Side-chain substitutions in a nanobody against a DUF547 protein

The target is a DUF547 domain-containing protein from Flavobacteriaceae.

Target sequence: MQRITAVLVFIFFVSATPHPISYGKLPDERLEQQVPLDHSAWDLLLKKHVDAAGNVAYKQFAADSLALAQYLSFLTKNAPLESWTKQEKLAYYINLYNAATVKLILDHYPLKSIKDLKSPWGHKIVPLGKDTISLGHLEHRILRKMDDPRIHFAINCASYSCPKLLNEAFISSTIDTQLDKAARGFINDPSRNQLSGPEVSLSQIFKWYKKDFTKNGSLTAYINRYSTKVLSSDTKISYLKYNWALNEKQ

Starting nanobody, numbered sequentially along the chain: EVQLVESGGGLVQPGRSLTLSCAASGFTIRYALVGWYRQAPGKQRELVAAIGGGGTHYADSVKGRFTISRDNAKNSIYLQMNSLRPEDTALYYCARILFFGIFSDFNYWGQGTQVTVSS

Co-folded model of the target and the binder:
């Protein structure tokens, strides 16, 4: 219609339809991916089902199992690119870990402990791009390799003694503040660390991941960055027993 | 062992209705994401409807005509199919849904029930 000049109606145009144009559509939408990703679907689920103490209403959360599966599918379609900042990758991988852990619990609910599952960190249950990986892989081969020990206060293993599941999503623009909040909250929580007196009792995560916390100084020096109570360099340290019971809201 | 057994398929005329049933065992549907897929000849298996604990989802092609429901006491899910069209002809699968998209082969699947819509 618009360009009816000599081109028009040459019926030797082989097509009778105006639109059998090949679907040479635009390059893969990943090149047009909006960064930072929108984690608001996860944020809504966390606000709805996780209380301020980090206890999860798993029975009620099961009502939103479709929304959780949709968020995880969204993450799968939007795997991190090399060009992403560290903050964008941290937010992605921490949210992925926590959402996949909740999904693991919901898929096997009712459940008294994540430890009742066979190899919960070893099975390849986390979709990422074109692959599936384990929670153990995501933690040890991805997150721990990002050189930020604060991830240990942000990822949740669905257990009472874990760092609290935050009732907000990690967001790239605020993740440094969120990670510091998680570190301060965990270290100063008397149910996870007993910092009073001449001997302190710490969470097992400080024992298990001690190498991560001691790259640039002693464990007590690391803790003193966040603690409301100053530990001396000669403080005696013991470790609390770890409660693996489900972090379920009662 | 997770098992899903579909029933209720058959031959129906266009415009008529049919109800599919799926009996689940080896897990409770109350806390699971479950649903119906279909596969027409020569096509990929596609999601028809899903039901979680509190929400439903429908493919655009069936919205307003199909209704998914469940009976937690019988551990069963249902698909009410109204105003059937020839293009609804397919093998219908019940599924326990773990993944959408390219990982859907990891879901638990029934063996399927044939629905044929023709005059």
């Amino acid at each position: 219609m618009q360009r009816i000049t000599a081109v028009l109606v040459f019926i030797f145009f082989v097509s009778a339809t105006p639109h059998p144009i090949s679907y040479g559509k635009l390059p893969d939408e990943r090149l047009e991916q909006q960064v930072p990703l929108d984690h608001s679907a996860w944020d809504l689920l966390l606000k709805k089902h996780v209380d301020a103490a980090g206890n999860v209403a798993y029975k009620q959360f099961a009502a939103d199992s479709l929304a959780l599966a949709q968020y995880l599918s969204f993450l799968t379609k939007n795997a991190p690119l090399e060009s992403w900042t560290k903050q964008e990758k941290l937010a992605y991988y921490i949210n992925l870990y926590n959402a996949a852990t909740v999904k693991l619990i919901l898929d096997h609910y009712p459940l008294k402990s994540i430890k009742d599952l066979k190899s919960p960190w070893g099975h390849k249950i986390v979709p990422l791009g074109k692959d599936t990986i384990s929670l153990g892989h995501l933690e040890h081969r991805i997150l721990r390799k990002m050189d930020d020990p604060r991830i240990h206060f942000a990822i949740n293993c669905a257990s009472y003694s874990c760092p609290k599941l935050l009732n907000e999503a990690f967001i790239s623009s605020t993740i440094d503040t969120q990670l510091d909040k998680a570190a301060r909250g965990f270290i100063n929580d008397p149910s996870r660390n007993q910092l009073s007196g001449p001997e302190v009792s710490l969470s097992q995560i400080f024992k298990w991941y001690k190498k991560d916390f001691t790259k640039n100084g002693s464990l007590t020096a690391y803790i003193n960055r966040y603690s409301t109570k100053v530990l001396s360099s000669d403080t005696k340290i013991s470790y609390l027993k770890y409660n693996w019971a489900l972090n379920e809201k009662q | 062992e997770v098992q899903l057994v579909e029933s209720g398929g058959g031959l129906v005329q266009p415009g008529r209705s049919l109800t599919l049933s799926c009996a689940a065992s080896g897990f409770t549907i109350r806390y699971a994401l479950v649903g119906w897929y279909r596969q027409a000849p020569g096509k990929q298996r596609e999601l028809v409807a899903a039901i979680g604990g509190g929400g439903t989802h429908y493919a655009d092609s069936v919205k307003g005509r199909f209704t998914i429901s469940r009976d937690n006491a019988k551990n069963s899910i249902y698909l009410q199919m109204n105003s059937l069209r020839p293009e609804d002809t397919a093998l219908y699968y019940c599924a326990r849904i773990l993944f959408f998209g390219i990982f859907s082969d990891f879901n638990y699947w029934g063996q399927g029930t044939q629905v044929t819509v023709s005059s």

All structures and binding effects described here are computed predictions, not laboratory measurements.

Round 1 changes the nanobody's Tyr31 to His. This tyrosine sits in CDR1, the first binding loop, and rests against the target's Lys59, Ala62, Tyr109 and Pro110. The result is a predicted loss, so the starting design remains the current lead. The variant has no reliably modelled pose, but a smaller, more polar ring may cover this patch less well.

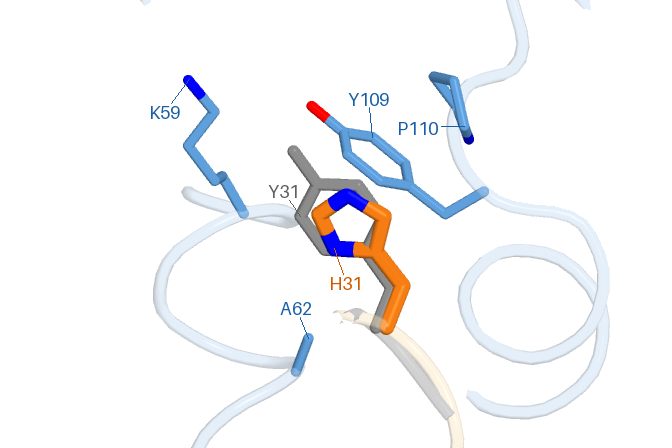
Tyr31 (gray) to His (orange), with the variant laid onto the earlier design's pose and target Lys59, Ala62, Tyr109 and Pro110 in blue. The close-ups each come from a single predicted structure, whose polar contacts are dashed; the description keeps to bonds found in a majority of the models.

Round 2 takes Thr28 to Val, at a CDR1 position that only grazes the target's Tyr109. The substitution is predicted to weaken binding, and the new contacts are uncertain. Valine has nearly the shape of threonine, with a methyl in place of the hydroxyl, so that polar group may matter.

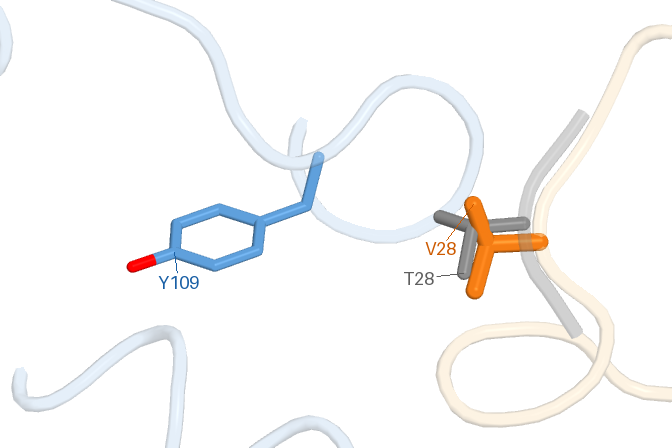
Nanobody Thr28 to Val, beside target Tyr109.

In round 3, the substitution is Thr28 to Tyr, at the same light contact with target Tyr109. This too is a predicted loss, with no dependable pose. Tyrosine has a hydroxyl but holds it far from the backbone. Taken with valine, it suggests that the position suits something both small and polar.

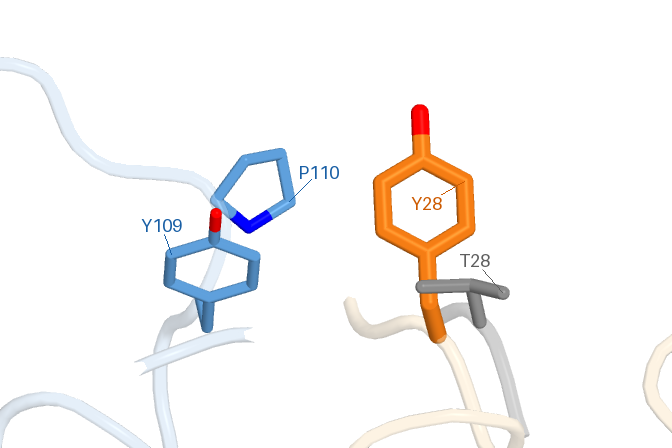
Nanobody Thr28 to Tyr, with target Tyr109 and Pro110.

Round 4 changes Ala32 to Val in CDR1, where alanine brushes the target's Ser65. The change is predicted to be damaging. Where valine would settle is unclear, though its branching right next to the backbone could be awkward for the loop.

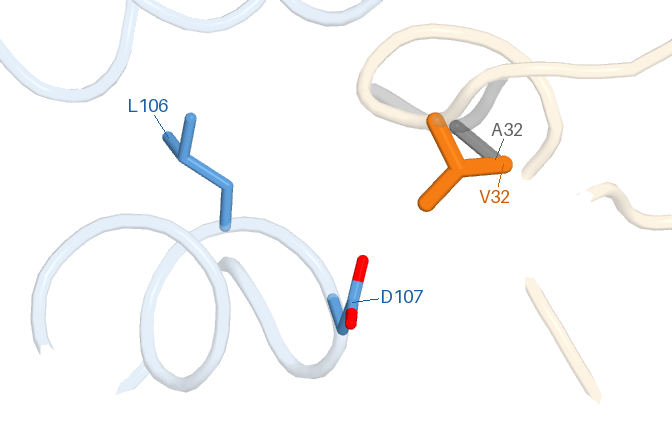
Nanobody Ala32 to Val, laid onto the earlier design's pose, with target Leu106 and Asp107.

Round 5 tries Tyr31 to Leu, replacing the ring that lies against target Lys59, Ala62, Tyr109 and Pro110. Binding is predicted to weaken. The variant cannot be placed with confidence, but the outcome suggests that being hydrophobic is not enough here.

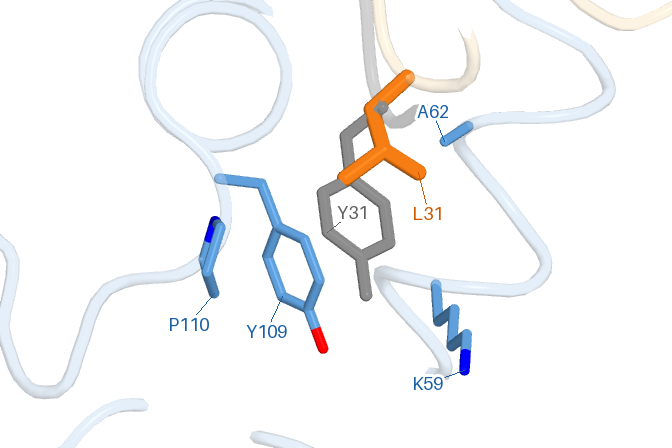
Nanobody Tyr31 to Leu, with target Lys59, Ala62, Tyr109 and Pro110.

Round 6 moves to the CDR3 loop with Phe103 to Asn. The phenylalanine nestles among the target's Thr76, Pro127, Lys130, Asp131 and Thr132. A predicted loss follows, without a trustworthy pose. A short polar amide probably cannot replace the broad surface that the ring offers to proline and to the carbon portions of its neighbors.

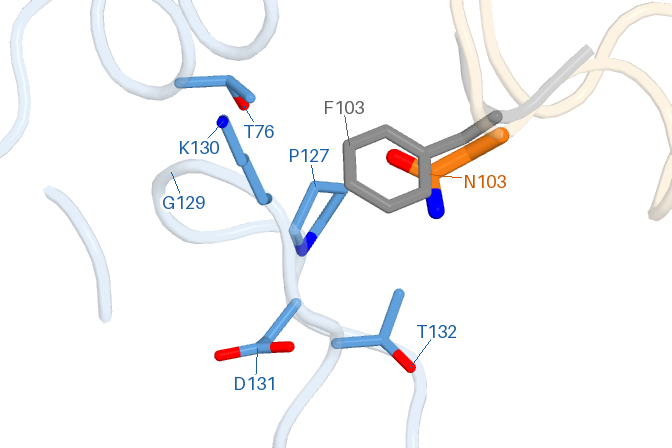
Nanobody Phe103 to Asn, laid onto the earlier design's pose, with target Thr76, Pro127 and Gly129 through Thr132.

Round 7 substitutes Phe103 to Arg, again removing the ring from between target Thr76 and the stretch from Pro127 to Thr132. This is predicted to be damaging. Arginine could in principle pair with the target's Asp131, but no reliable structure supports that. The site seems to prefer a nonpolar occupant despite the charges around it.

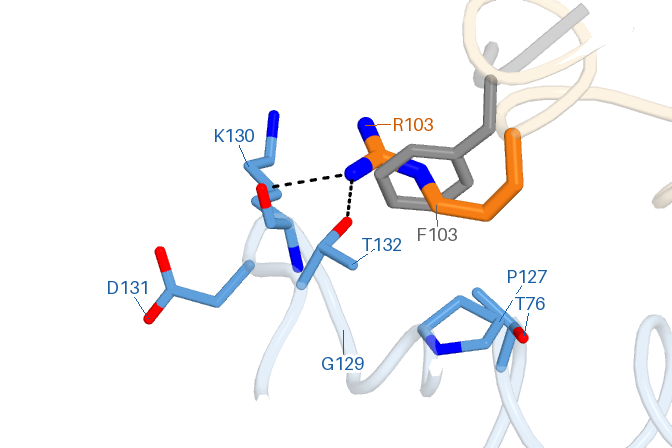
Nanobody Phe103 to Arg, with target Thr76, Pro127 and Gly129 through Thr132.

Round 8 changes Phe100 to Tyr, adding a hydroxyl to a CDR3 ring that leans on Leu66 and Ala69 in a target helix. The outcome is a predicted loss. The pose is unresolved, but the extra length and polarity may fit poorly against these nonpolar side chains.

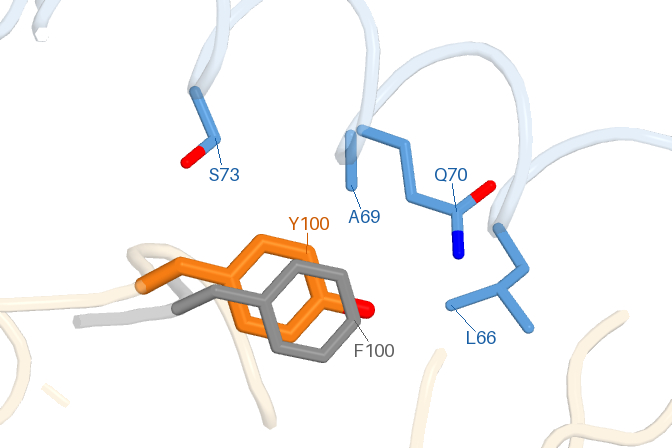
Nanobody Phe100 to Tyr, with target Leu66, Ala69, Gln70 and Ser73.

Round 9 makes the reverse exchange in CDR1, Tyr31 to Phe, on the ring that meets target Lys59, Ala62, Tyr109 and Pro110. Removing the hydroxyl is predicted to weaken binding, and the starting design is still the current lead. No firm pose shows why. With histidine, leucine and phenylalanine all falling short, both the ring and its hydroxyl appear to contribute.

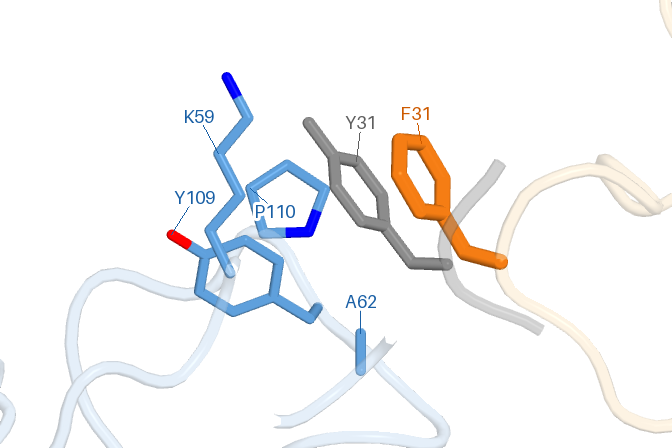
Nanobody Tyr31 to Phe, with target Lys59, Ala62, Tyr109 and Pro110.

Round 10 changes Phe106 to Lys, at a CDR3 position with no consistent contact with the target. The result is a large predicted gain, and this variant becomes the current lead. Lys106 lies against target Thr132, the nanobody shifts its pose, and His57 in its CDR2 loop now meets target Leu66. Lysine's flexible chain and charged tip may suit this polar spot better than a phenyl ring does. Some of the benefit may also come from the repositioning, since contacts change well beyond the substituted residue.

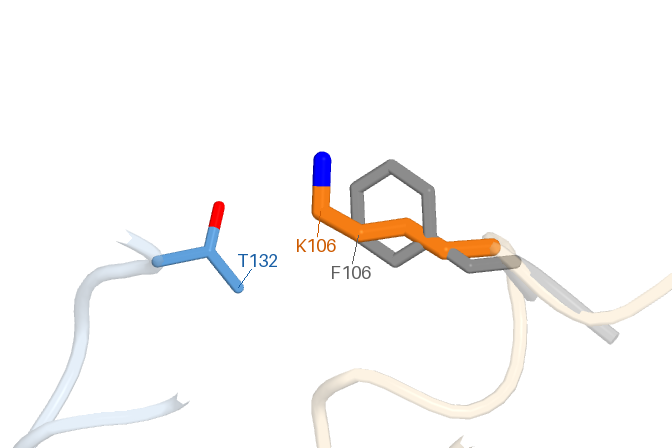
Nanobody Phe106 to Lys, beside target Thr132.

With Lys106 carried forward, round 11 changes Leu33 to Asp. This CDR1 leucine presses against the target's Leu66. The predicted loss is large, and the variant has no convincing pose. A likely reason is that aspartate replaces a hydrophobic contact between leucines with a charge that is costly to take out of water.

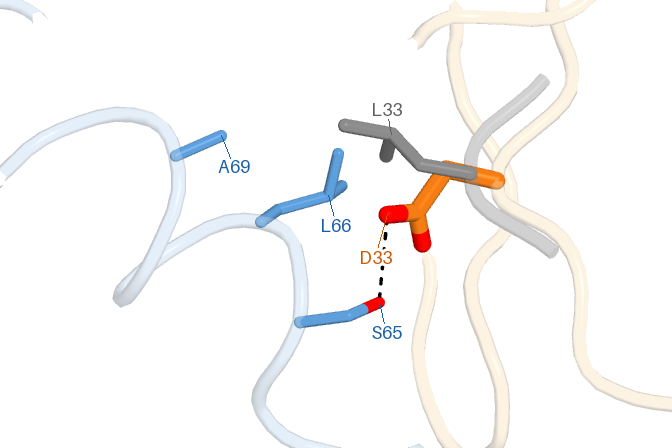
Nanobody Leu33 to Asp, with target Ser65, Leu66 and Ala69.

Round 12 takes Phe100 to Leu. In the current lead, the ring spans Leu66, Ala69, Gln70 and Ser73 along the target helix. The substitution is predicted to strengthen binding greatly, and it joins Lys106 in the current lead. Leu100 keeps the contacts with Leu66, Ala69 and Gln70 while letting go of Ser73, so broader contact does not explain the gain. Given the earlier tyrosine result, a compact aliphatic side chain probably fits this face of the helix more comfortably than a rigid aromatic one.

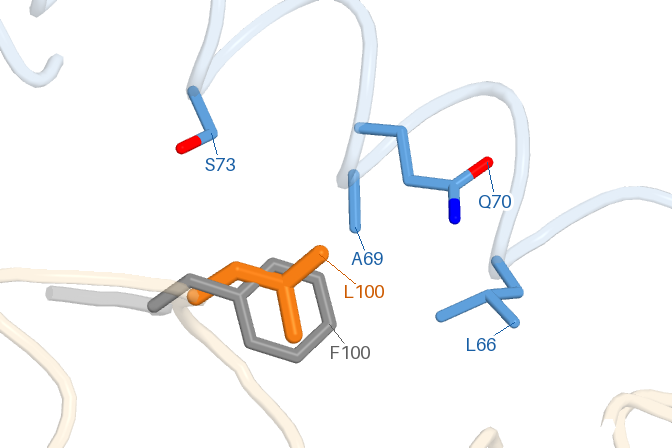
Nanobody Phe100 to Leu, with target Leu66, Ala69, Gln70 and Ser73.

Round 13 changes Leu33 to Ile, where leucine now touches both Ser65 and Leu66 of the target. It brings a predicted loss. Isoleucine reaches the same partners, but elsewhere the nanobody's His57 and Leu100 come away from target Leu66, and its Leu98 no longer rests on target Asp107. Moving the branch closer to the backbone may disturb how the surrounding loops sit.

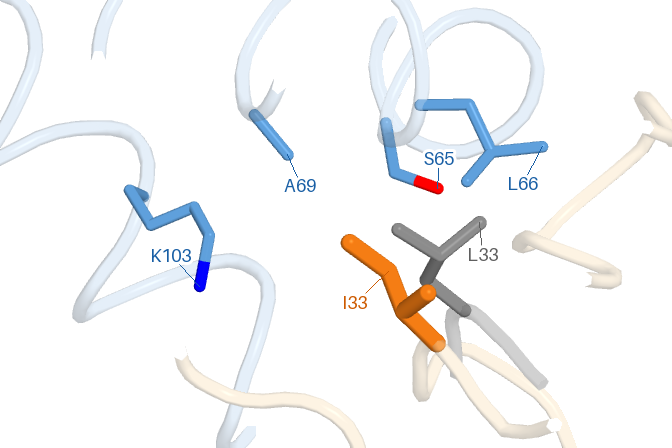
Nanobody Leu33 to Ile, with target Ser65, Leu66, Ala69 and Lys103.

Round 14 repeats Phe103 to Asn, now in a nanobody carrying Leu100 and Lys106. The ring still sits among target Thr76, Pro127, Lys130, Asp131 and Thr132. This time the substitution is predicted to be severely damaging. Asparagine makes only glancing contact with those residues and with target Gly129, which supports the idea that it is too small to fill the site.

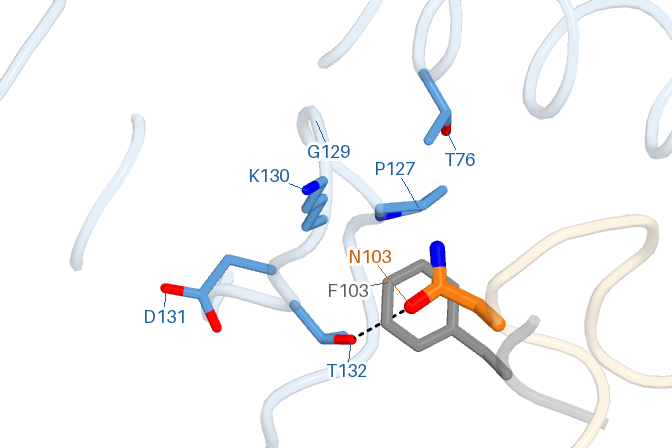
Nanobody Phe103 to Asn, with target Thr76, Pro127 and Gly129 through Thr132.

Round 15 changes Gly53 to Ala in CDR2, where glycine skims the target's Ala62 and Ala63. Binding is predicted to weaken sharply. The new alanine makes fuller contact with both residues, yet the nanobody's Leu100 loses touch with target Leu66. The added methyl may act as a wedge where the chains approach closely, or the loop may need a backbone shape that glycine adopts more easily.

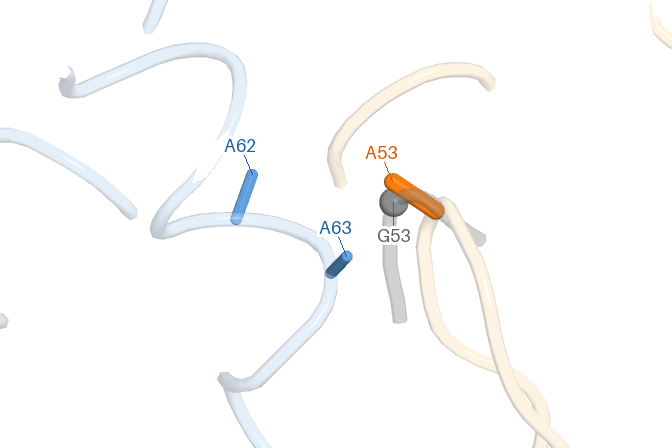
Nanobody Gly53 to Ala, with target Ala62 and Ala63.

Round 16 substitutes Ala32 to Lys. In the current lead, this CDR1 alanine has no lasting contact with the target. The change is predicted to be advantageous, and the variant becomes the current lead. Lys32 lies along target Asp107 and His108 and forms a hydrogen bond to the backbone of target Tyr109, while the nanobody's Tyr31 gives up its contact with target Pro110. Lysine's reach probably lets it engage the end of this helix, with the nearby aspartate welcoming its positive charge. Valine, tried in the starting design, offers neither that reach nor a side-chain hydrogen bond.

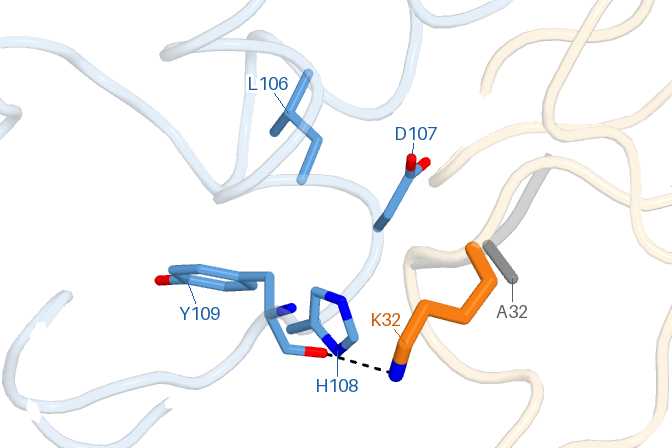
Nanobody Ala32 to Lys, with target Leu106, Asp107, His108 and Tyr109.

Round 17 changes Leu100 to Ile, where leucine contacts target Leu66, Ala69 and Gln70. The substitution is predicted to be tolerated, with essentially no change, and the current lead keeps its leucine. Isoleucine holds on to Leu66 and Ala69 and trades Gln70 for target Ser73, to which its backbone also forms a hydrogen bond. Elsewhere, the nanobody's Ile102 gains contact with target Thr76, while its Gly53 loses a backbone hydrogen bond to target Ala62. These changes may roughly cancel.

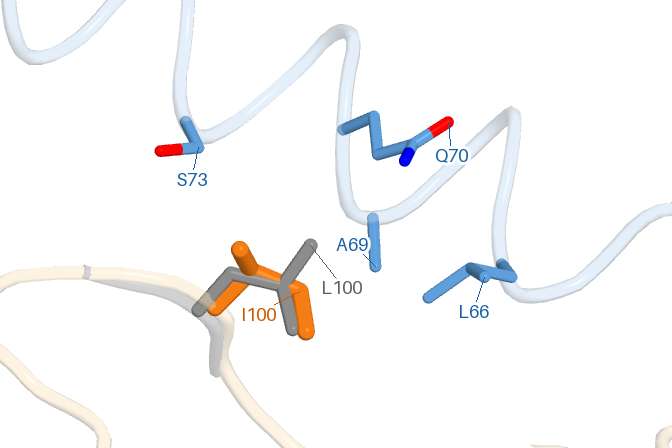
Nanobody Leu100 to Ile, with target Leu66, Ala69, Gln70 and Ser73.

The best design of the series comes from round 16 and combines Phe106 to Lys, Phe100 to Leu and Ala32 to Lys. It shows a large predicted gain over the start, and its interface is modelled with confidence.

Its sequence: EVQLVESGGGLVQPGRSLTLSCAASGFTIRYKLVGWYRQAPGKQRELVAAIGGGGTHYADSVKGRFTISRDNAKNSIYLQMNSLRPEDTALYYCARILFLGIFSDKNYWGQGTQVTVSS

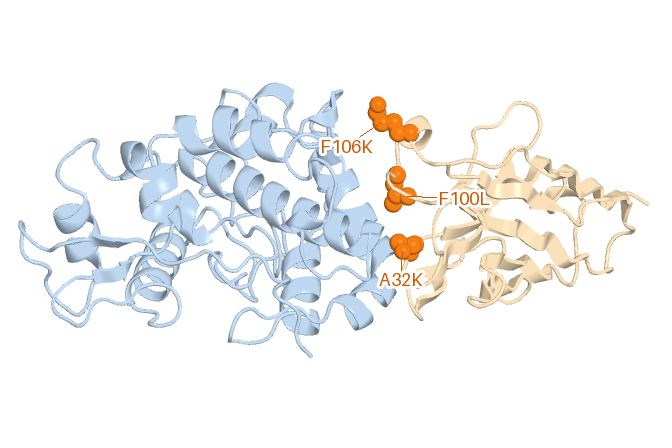
The whole final complex, with the target in pale blue, the nanobody in pale orange and the side chains that differ from the start as orange spheres.

Against this target, the predictions favor aliphatic side chains on the helix around its Leu66. The nanobody meets that residue with Leu33, Leu100 and framework Leu47, along with His57. Position 33 does best with leucine among the residues tried, while position 100 accepts leucine or isoleucine. The target's patch around Thr76, Pro127 and Thr132 appears to want a large nonpolar ring, supplied by the nanobody's Phe103, with its Phe99 covering target Ile125 and Pro127.

The predictions also favor lysine at two nanobody positions that otherwise make little contact: 32, reaching target Asp107 through Tyr109, and 106, reaching target Thr132. They favor keeping the nanobody's Tyr31 against target Lys59 and Tyr109, and its small, polar Thr28. In CDR2, Gly52 and Gly53 form backbone hydrogen bonds with target Ala63 and Ala62, respectively. The nanobody's Arg96 and Leu98 add hydrogen bonds to target Asp107 and Lys103, though no round tests either position.

The choices predicted to weaken binding, and so the ones to avoid in the nanobody, are an aromatic ring at 100, a polar or charged residue at 103, aspartate or isoleucine at 33, valine at 32, valine or tyrosine at 28, histidine, leucine or phenylalanine at 31, and even an added methyl at 53.